# Side-chain swaps in a minibinder against a TIGR00725 family protein

The starting design was a 93-residue helical minibinder that rested its first and third helices against a TIGR00725 family protein.

Target sequence: MRISVIGGSTISPDVEETAVDVGRLVAQRGHTLVCGGLGGVMLAACRGAKDAGGQTVGILPGDDHGRANEYVDVAVATGLGHARNALVAMNGDAVVAIDGGNGTLSEIGFSFVFDRPIAGLGTHDVDGIVACETPEDAVRSVEERVDR

Starting binder sequence: SPNKPNFDNPEFQKAFLLALGDFVRMVEIILAEARANGSKVIGELEELLREARDLNAETNAAPGLIDEKHWREFKRLFREFMRLVRQFARELQ

Predicted complex (target, then binder):
């Protein structure tokens, strides 16, 4: 399946490690990673996925697909700026939110608009998000909720 | 149901407002492209933008009153937007 990973562009080493682990697990479990294609959580998750031989898709705010981080396999330019957050949520079967600020809240909002299952790792305390303690629990939580 | 949102949660209300603000901007961008191409969907996109802006103004004026009806309206507006985008895309081919 496709798993969208969302989170902040400026992150601590602990958040970076969490994002790498999520990306690795997404790839190890045979999923495609989808993200905003830039830095912070997005970059760390893409790196983790590539380390495990997975495929990564970056959905970028600008009109230059070359602005994607180095671990994005397929970069998609949108020219939508901040509004591209809708497409990040739309293009996942599920969402894993890691840390994050207001930009992550916008993607969380669109995830609810599209009825996407959301697992959270140290993210906003929103009742619709399943709060998880580990990357393993987060990825398994969204797999189970998508499973039909 | 683990996906049922708590409408009284301020962060959930903020998630609504931030996403709706981004949606309004997305409609504005697509409307500008439709106008530049003389699209048949201009009038419908203008009406959709008005509806999105009205919802945005109403909910920003009273975030604590955001409820299930507001979320349903947002979902409806997004579905209508996607329909119009598909129609516009077909005109270009």
């Amino acid at each position: 399946m496709r798993i969208s990973v969302i989170g902040g562009s400026t992150i601590s080493p602990d958040v970076e490690e969490t994002a790498v682990d999520v990306g690795r697990l997404v790839a190890q479990r045979g999923h495609t990673l989808v993200c905003g294609g830039l830095g912070g959580v997005m970059l760390a998750a893409c790196r983790g996925a590539k380390d495990a031989g997975g495929q990564t898709v970056g959905i970028l705010p600008g009109d230059d697909h070359g602005r994607a981080n180095e671990y994005v396999d397929v970069a998609v330019a949108t020219g939508l700026g901040h509004a591209r957050n809708a497409l990040v949520a739309m293009n996942g079967d599920a969402v894993v939110a890691i840390d994050g600020g207001n930009g992550t809240l916008s993607e969380i909002g669109f995830s609810f608009v599209f009825d996407r299952p959301i697992a959270g790792l140290g993210t906003h305390d929103v009742d619709g998000i399943v709060a998880c303690e580990t990357p393993e629990d987060a990825v398994r939580s969204v797999e189970e909720r998508v499973d039909r | 149901s683990p996906n049922k949102p708590n409408f009284d949660n301020p962060e959930f209300q903020k998630a609504f407002l931030l996403a709706l603000g981004d949606f309004v901007r997305m409609v504005e961008i697509i409307l500008a492209e439709a106008r530049a191409n003389g699209s048949k969907v201009i009038g419908e996109l203008e009406e959709l933008l008005r509806e999105a802006r009205d919802l945005n103004a109403e909910t920003n004026a009273a975030p604590g009153l955001i409820d299930e009806k507001h979320w349903r309206e947002f979902k409806r507006l997004f579905r209508e937007f996607m329909r119009l985008v598909r129609q516009f895309a077909r005109e270009l081919q």

Binder helix 1 ran along target L105, S106, G109 and F110, with binder D22 hydrogen-bonded to the serine. Helix 3 brought W71, F74 and F78 to a hydrophobic patch around target V113, while the binder's N-terminal loop met target D125 and D127.

Every structure and binding outcome here was computed, and none was measured. Each round modified the best design up to that point, called the parent sequence.

## Round 1: K14T/A19Y/W71H

The predicted effect of K14T/A19Y/W71H on binding was strongly negative, and no reliable pose emerged. Binder K14 had hydrogen-bonded to target N102, while binder A19 and W71 had both lain against target G109. A tyrosine may not fit where alanine sat so close to the target helix, but the swaps were not tested separately.

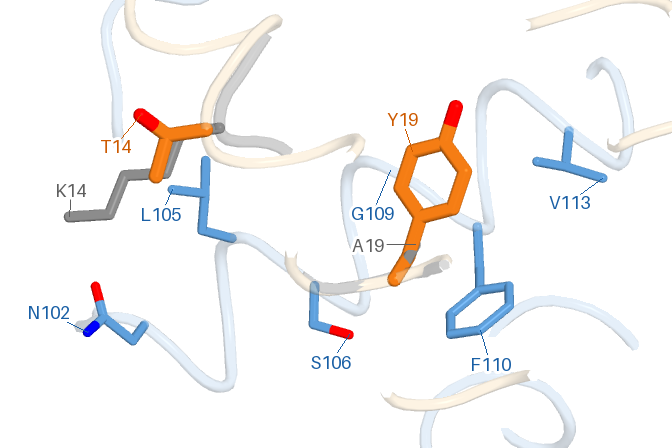
A19Y and K14T, with old side chains in gray, new ones in orange, and target residues including N102, G109 and F110 in blue. These views use one predicted model apiece and draw its polar contacts as dashes; a bond that most other predictions lack is treated as absent in the text.

## Round 2: F78W

The F78W variant looked like a better predicted binder and became the parent sequence. On helix 3, the tryptophan kept the phenylalanine's contacts with target F110, V113 and F114, and touched A86 in place of M90. The larger ring probably filled this hydrophobic patch more completely.

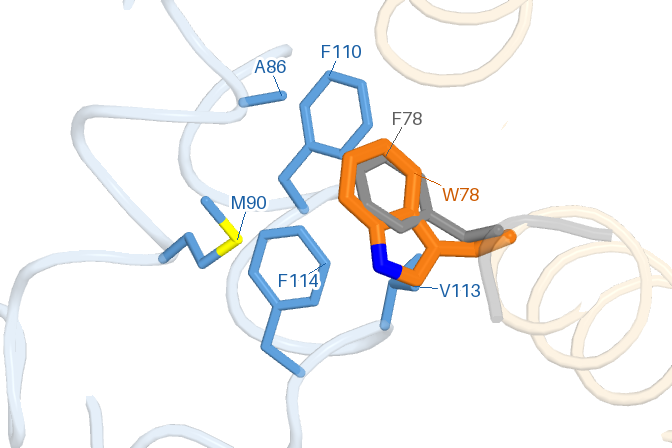
F78W among target A86, M90, F110, V113 and F114.

## Round 3: N56Q/A57R/W71V

The binder was changed by N56Q/A57R/W71V, and a large impairment of predicted binding followed. The helix 2 positions, 56 and 57, had no steady target contact before or after. V71 lost the tryptophan's packing against target G109, F112 and V113, and binder W78 also lost target V113. Valine may have been too short, although the helix 2 swaps could have contributed.

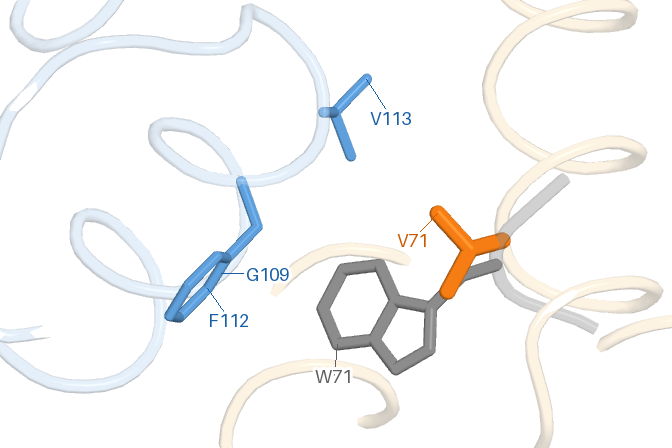
W71V beside target G109, F112 and V113.

## Round 4: D22N

D22N pushed predicted binding sharply downward. The asparagine on helix 1 still lay against target H82, A83 and F110 and hydrogen-bonded to S106, but lacked the aspartate's hydrogen bond to H82. That bond was not present in every model containing D22, so the loss of negative charge may be the better explanation for so similar a side chain faring so poorly.

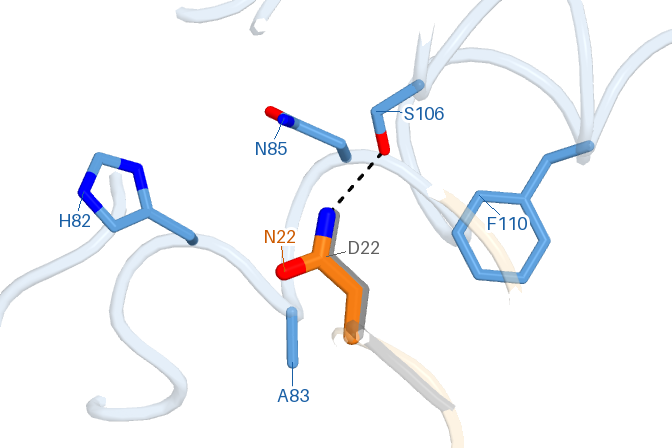
D22N with target H82, A83, S106 and F110.

## Round 5: A34V

The effect of A34V on computed binding was neutral, and the swap was not kept. Neither residue at this helix 1 position steadily touched the target. Some helix 3 contacts shifted, including loss of the salt bridge from binder K75 to target D115, without net consequence.

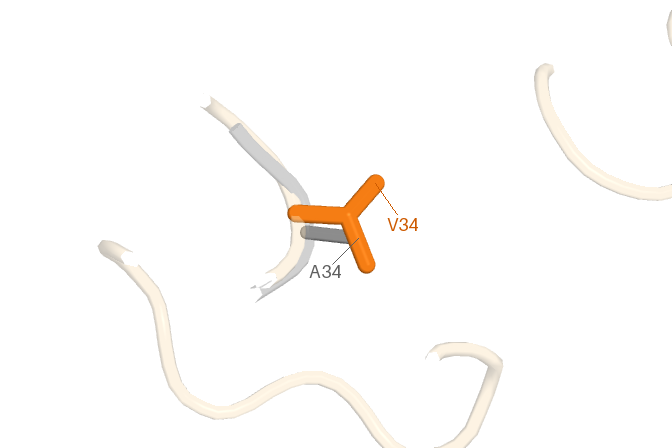
A34V, with no target residue near enough to draw.

## Round 6: A34V/D67R/W71L

The A34V/D67R/W71L variant was predicted to bind better and became the parent sequence, retaining F78W. Binder V34 and loop residue R67 made no steady target contact. L71 kept target V113 but gave up G109 and F112, and binder W78 lost target V113.

Meanwhile, binder P2 gained target D115 and P117, and binder N3 gained target F112. The smaller leucine may have let the N-terminus settle there. A34V alone had been neutral, but no single swap could be credited.

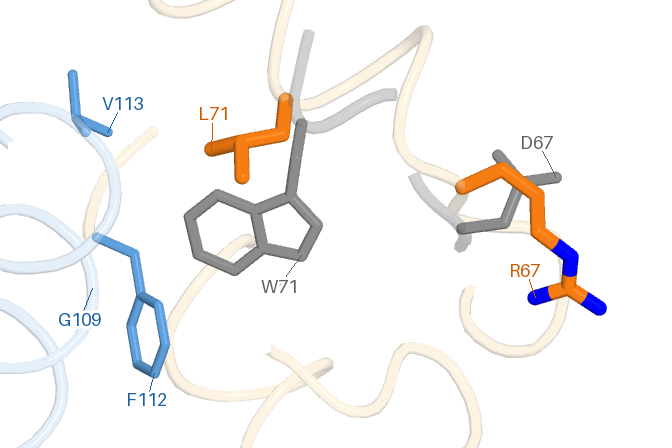
W71L and D67R, shown with target G109, F112 and V113.

## Round 7: F81H

Changing the binder by F81H had no net effect on predicted binding, so the parent sequence stayed. Neither ring at this helix 3 position made steady contact with the target, which probably explains why a more polar one was tolerated.

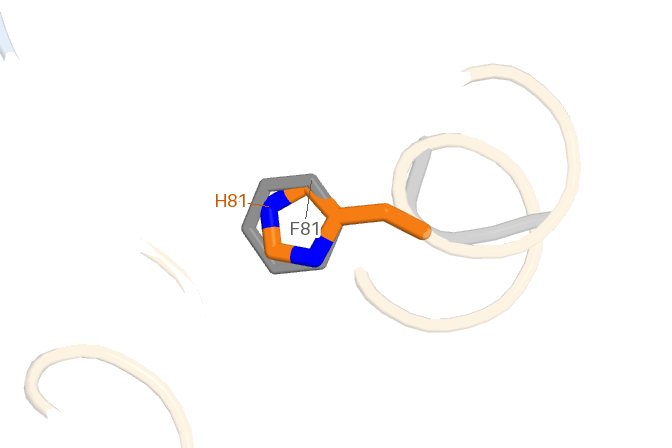
F81H, with no target residue within drawing range.

## Round 8: F12Q/L18E/D22R

F12Q/L18E/D22R pushed modelled binding downward. Binder Q12 kept target F112 but lost V126, and binder E18 placed a charge against hydrophobic target L105. R22 preserved the hydrogen bond to target S106 while reversing the aspartate's charge. Most contacts survived, suggesting that their chemistry suited the target less well, though the share of each helix 1 swap was unresolved.

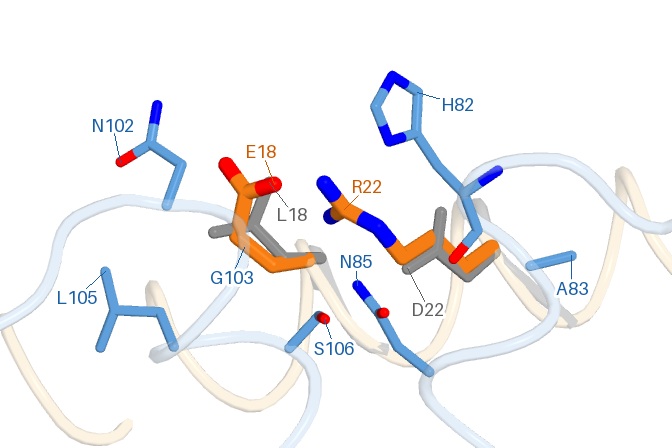
D22R and L18E near target H82, N102, L105 and S106.

## Round 9: Q87E

The predicted effect of Q87E on binding was neutral, and it was not carried forward. This helix 3 position had no lasting target contact as glutamine or glutamate, so the added charge presumably had little to act on.

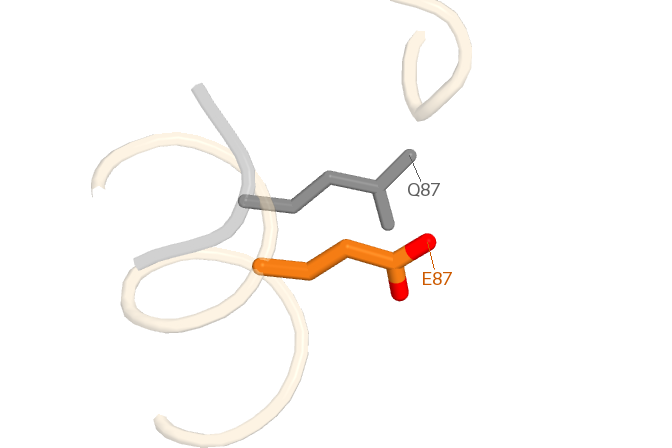
Q87E, with no target residue close enough to show.

## Round 10: N6Y

The N6Y variant looked like neither a better nor a worse predicted binder than the parent sequence, which was retained. The tyrosine still lay against target D127 but lost the asparagine's hydrogen bond to it, and binder P2 lost target P117. That bond between loops appeared dispensable, or was offset by the ring's packing.

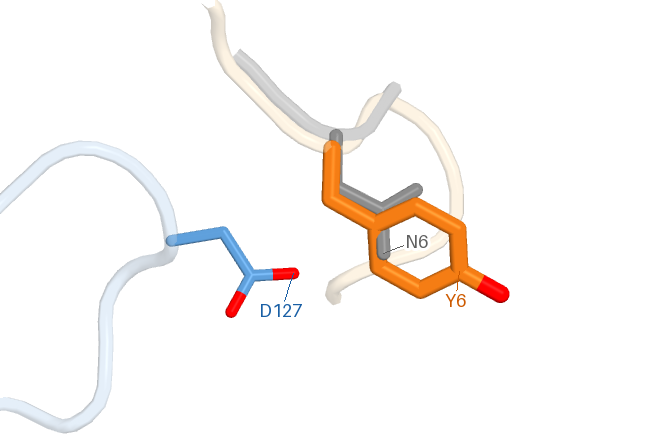
N6Y next to target D127.

## Round 11: E11R/A19L/D22Q

The swaps E11R/A19L/D22Q severely impaired predicted binding, and the binder could not be placed with confidence. Binder E11 had hydrogen-bonded to target H124, and binder D22 to target S106. Removing both acids while enlarging the side chain facing target G109 and F110 offered several plausible causes.

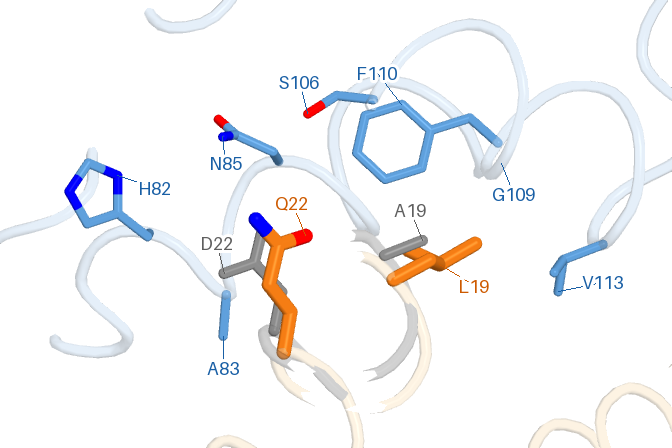
D22Q and A19L with target H82, S106, G109 and F110.

## Round 12: A15V/L18F/K75I

A15V/L18F/K75I moved expected binding downward. Binder V15 reached beyond target L105 to I108, G109 and V126, but binder F18 lost target N102. I75 kept target V113 while giving up the salt bridge to D115, and binder L71 lost its contact with target V113. The added packing either failed to repay these losses or reflected crowding.

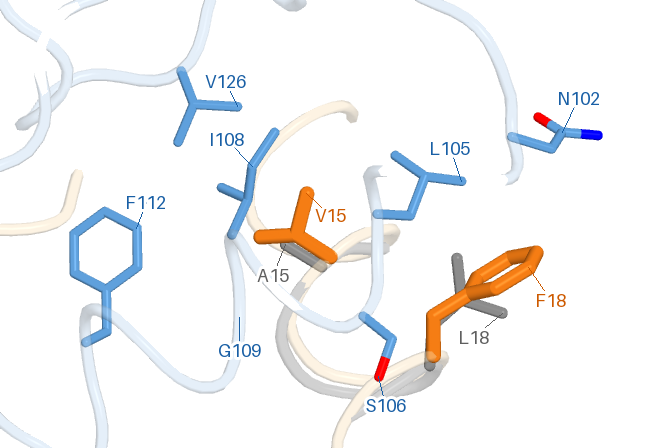
A15V and L18F against target N102, L105, I108, G109 and V126.

## Round 13: F12H/A19L/M26K

The computed effect of F12H/A19L/M26K on binding was strongly negative, leaving no trustworthy pose. Polar side chains replaced binder F12, which had touched target F112 and V126, and binder M26, which had touched target A83. As in rounds 1 and 11, a larger residue 19 accompanied loss of the pose, suggesting a tight fit at target G109 without proving it.

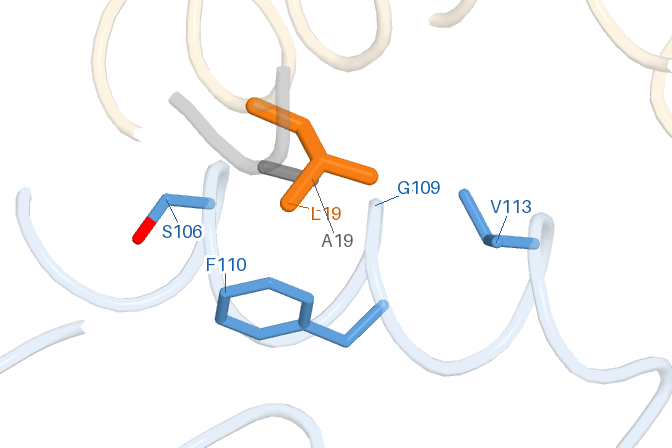
A19L facing target S106, G109, F110 and V113.

## Round 14: D22V/L71W/F74L

The D22V/L71W/F74L variant looked like a far worse binder in the prediction. V22 could not hydrogen-bond to target S106, and L74 no longer reached target F110. Binder W71 regained target G109 and F112, while binder P2 and N3 lost contacts with target D115, F112 and R116. This fitted the idea that the tryptophan competed with the N-terminus, although removing the aspartate may have sufficed to cause the drop.

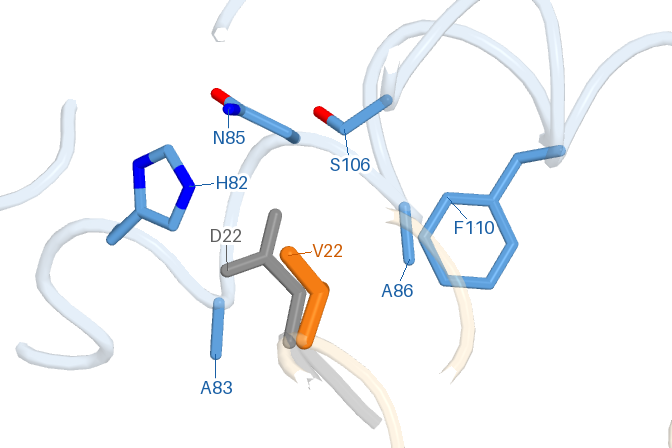
D22V near target H82, A83, S106 and F110.

## Round 15: N3D

The binder was changed by N3D, and predicted binding was impaired. The asparagine had rested against target F112 and I118 and hydrogen-bonded to the R116 backbone, whereas the aspartate only grazed target F112, G128, V130 and R145. An amide can donate a hydrogen bond and a carboxylate cannot, which may explain the looser fit of this loop.

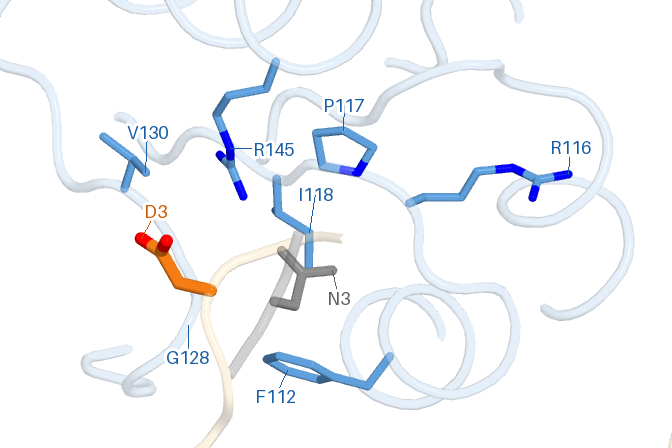
N3D among target F112, R116, I118 and R145.

## Round 16: N9L/F74M/K75F

N9L/F74M/K75F drove predicted binding steeply downward, and no dependable pose remained. Binder N9 had hydrogen-bonded to the target D125 backbone, F74 had covered target F110 and V113, and K75 had paired with target D115. Losing the polar links was a plausible cause, but the swaps' effects could not be separated.

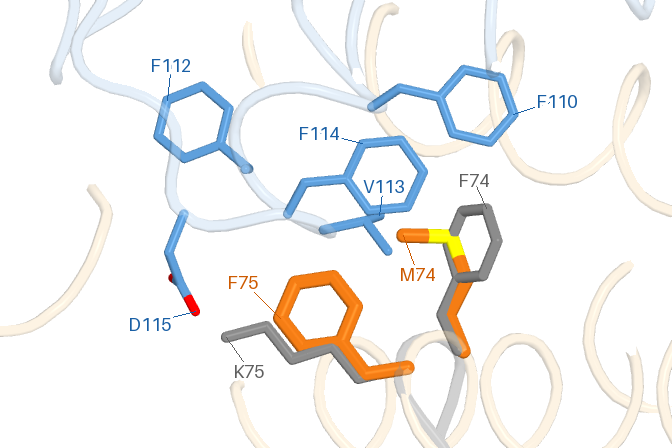
K75F and F74M, with the variant laid onto the parent sequence's pose, beside target F110, V113 and D115.

## The final design

The best design came from round 6 and carried A34V/D67R/W71L/F78W. It had a confidently modelled interface and was predicted to bind far better than the starting design.

Final binder sequence: SPNKPNFDNPEFQKAFLLALGDFVRMVEIILAEVRANGSKVIGELEELLREARDLNAETNAAPGLIREKHLREFKRLWREFMRLVRQFARELQ

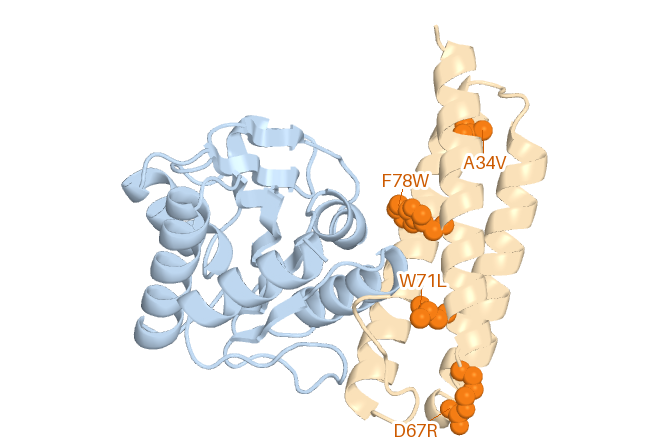
The whole final complex, with the target in pale blue, the binder in pale orange, and side chains that differ from the start as orange spheres.

## What the predictions favored

On binder helix 1, the predictions favored aspartate at 22, facing target H82 and S106, where even asparagine was costly. They also favored alanine at 19, against target G109 and F110, and hydrophobic F12 and L18, although that evidence came only from combined swaps.

On helix 3, tryptophan at 78, near target A86 and F114, gave the only isolated gain. The best combination also had leucine at 71, an aromatic ring at 74, and lysine at 75 paired with target D115. In the N-terminal loop, asparagine was preferred to aspartate at 3. Binder positions 6, 34, 81 and 87 tolerated the single swaps tried.

The predictions argued against removing the acid at 22, adding bulk at 19, putting polar groups into the hydrophobic contacts of helix 1, and replacing the polar links at 9 and 75 with nonpolar side chains.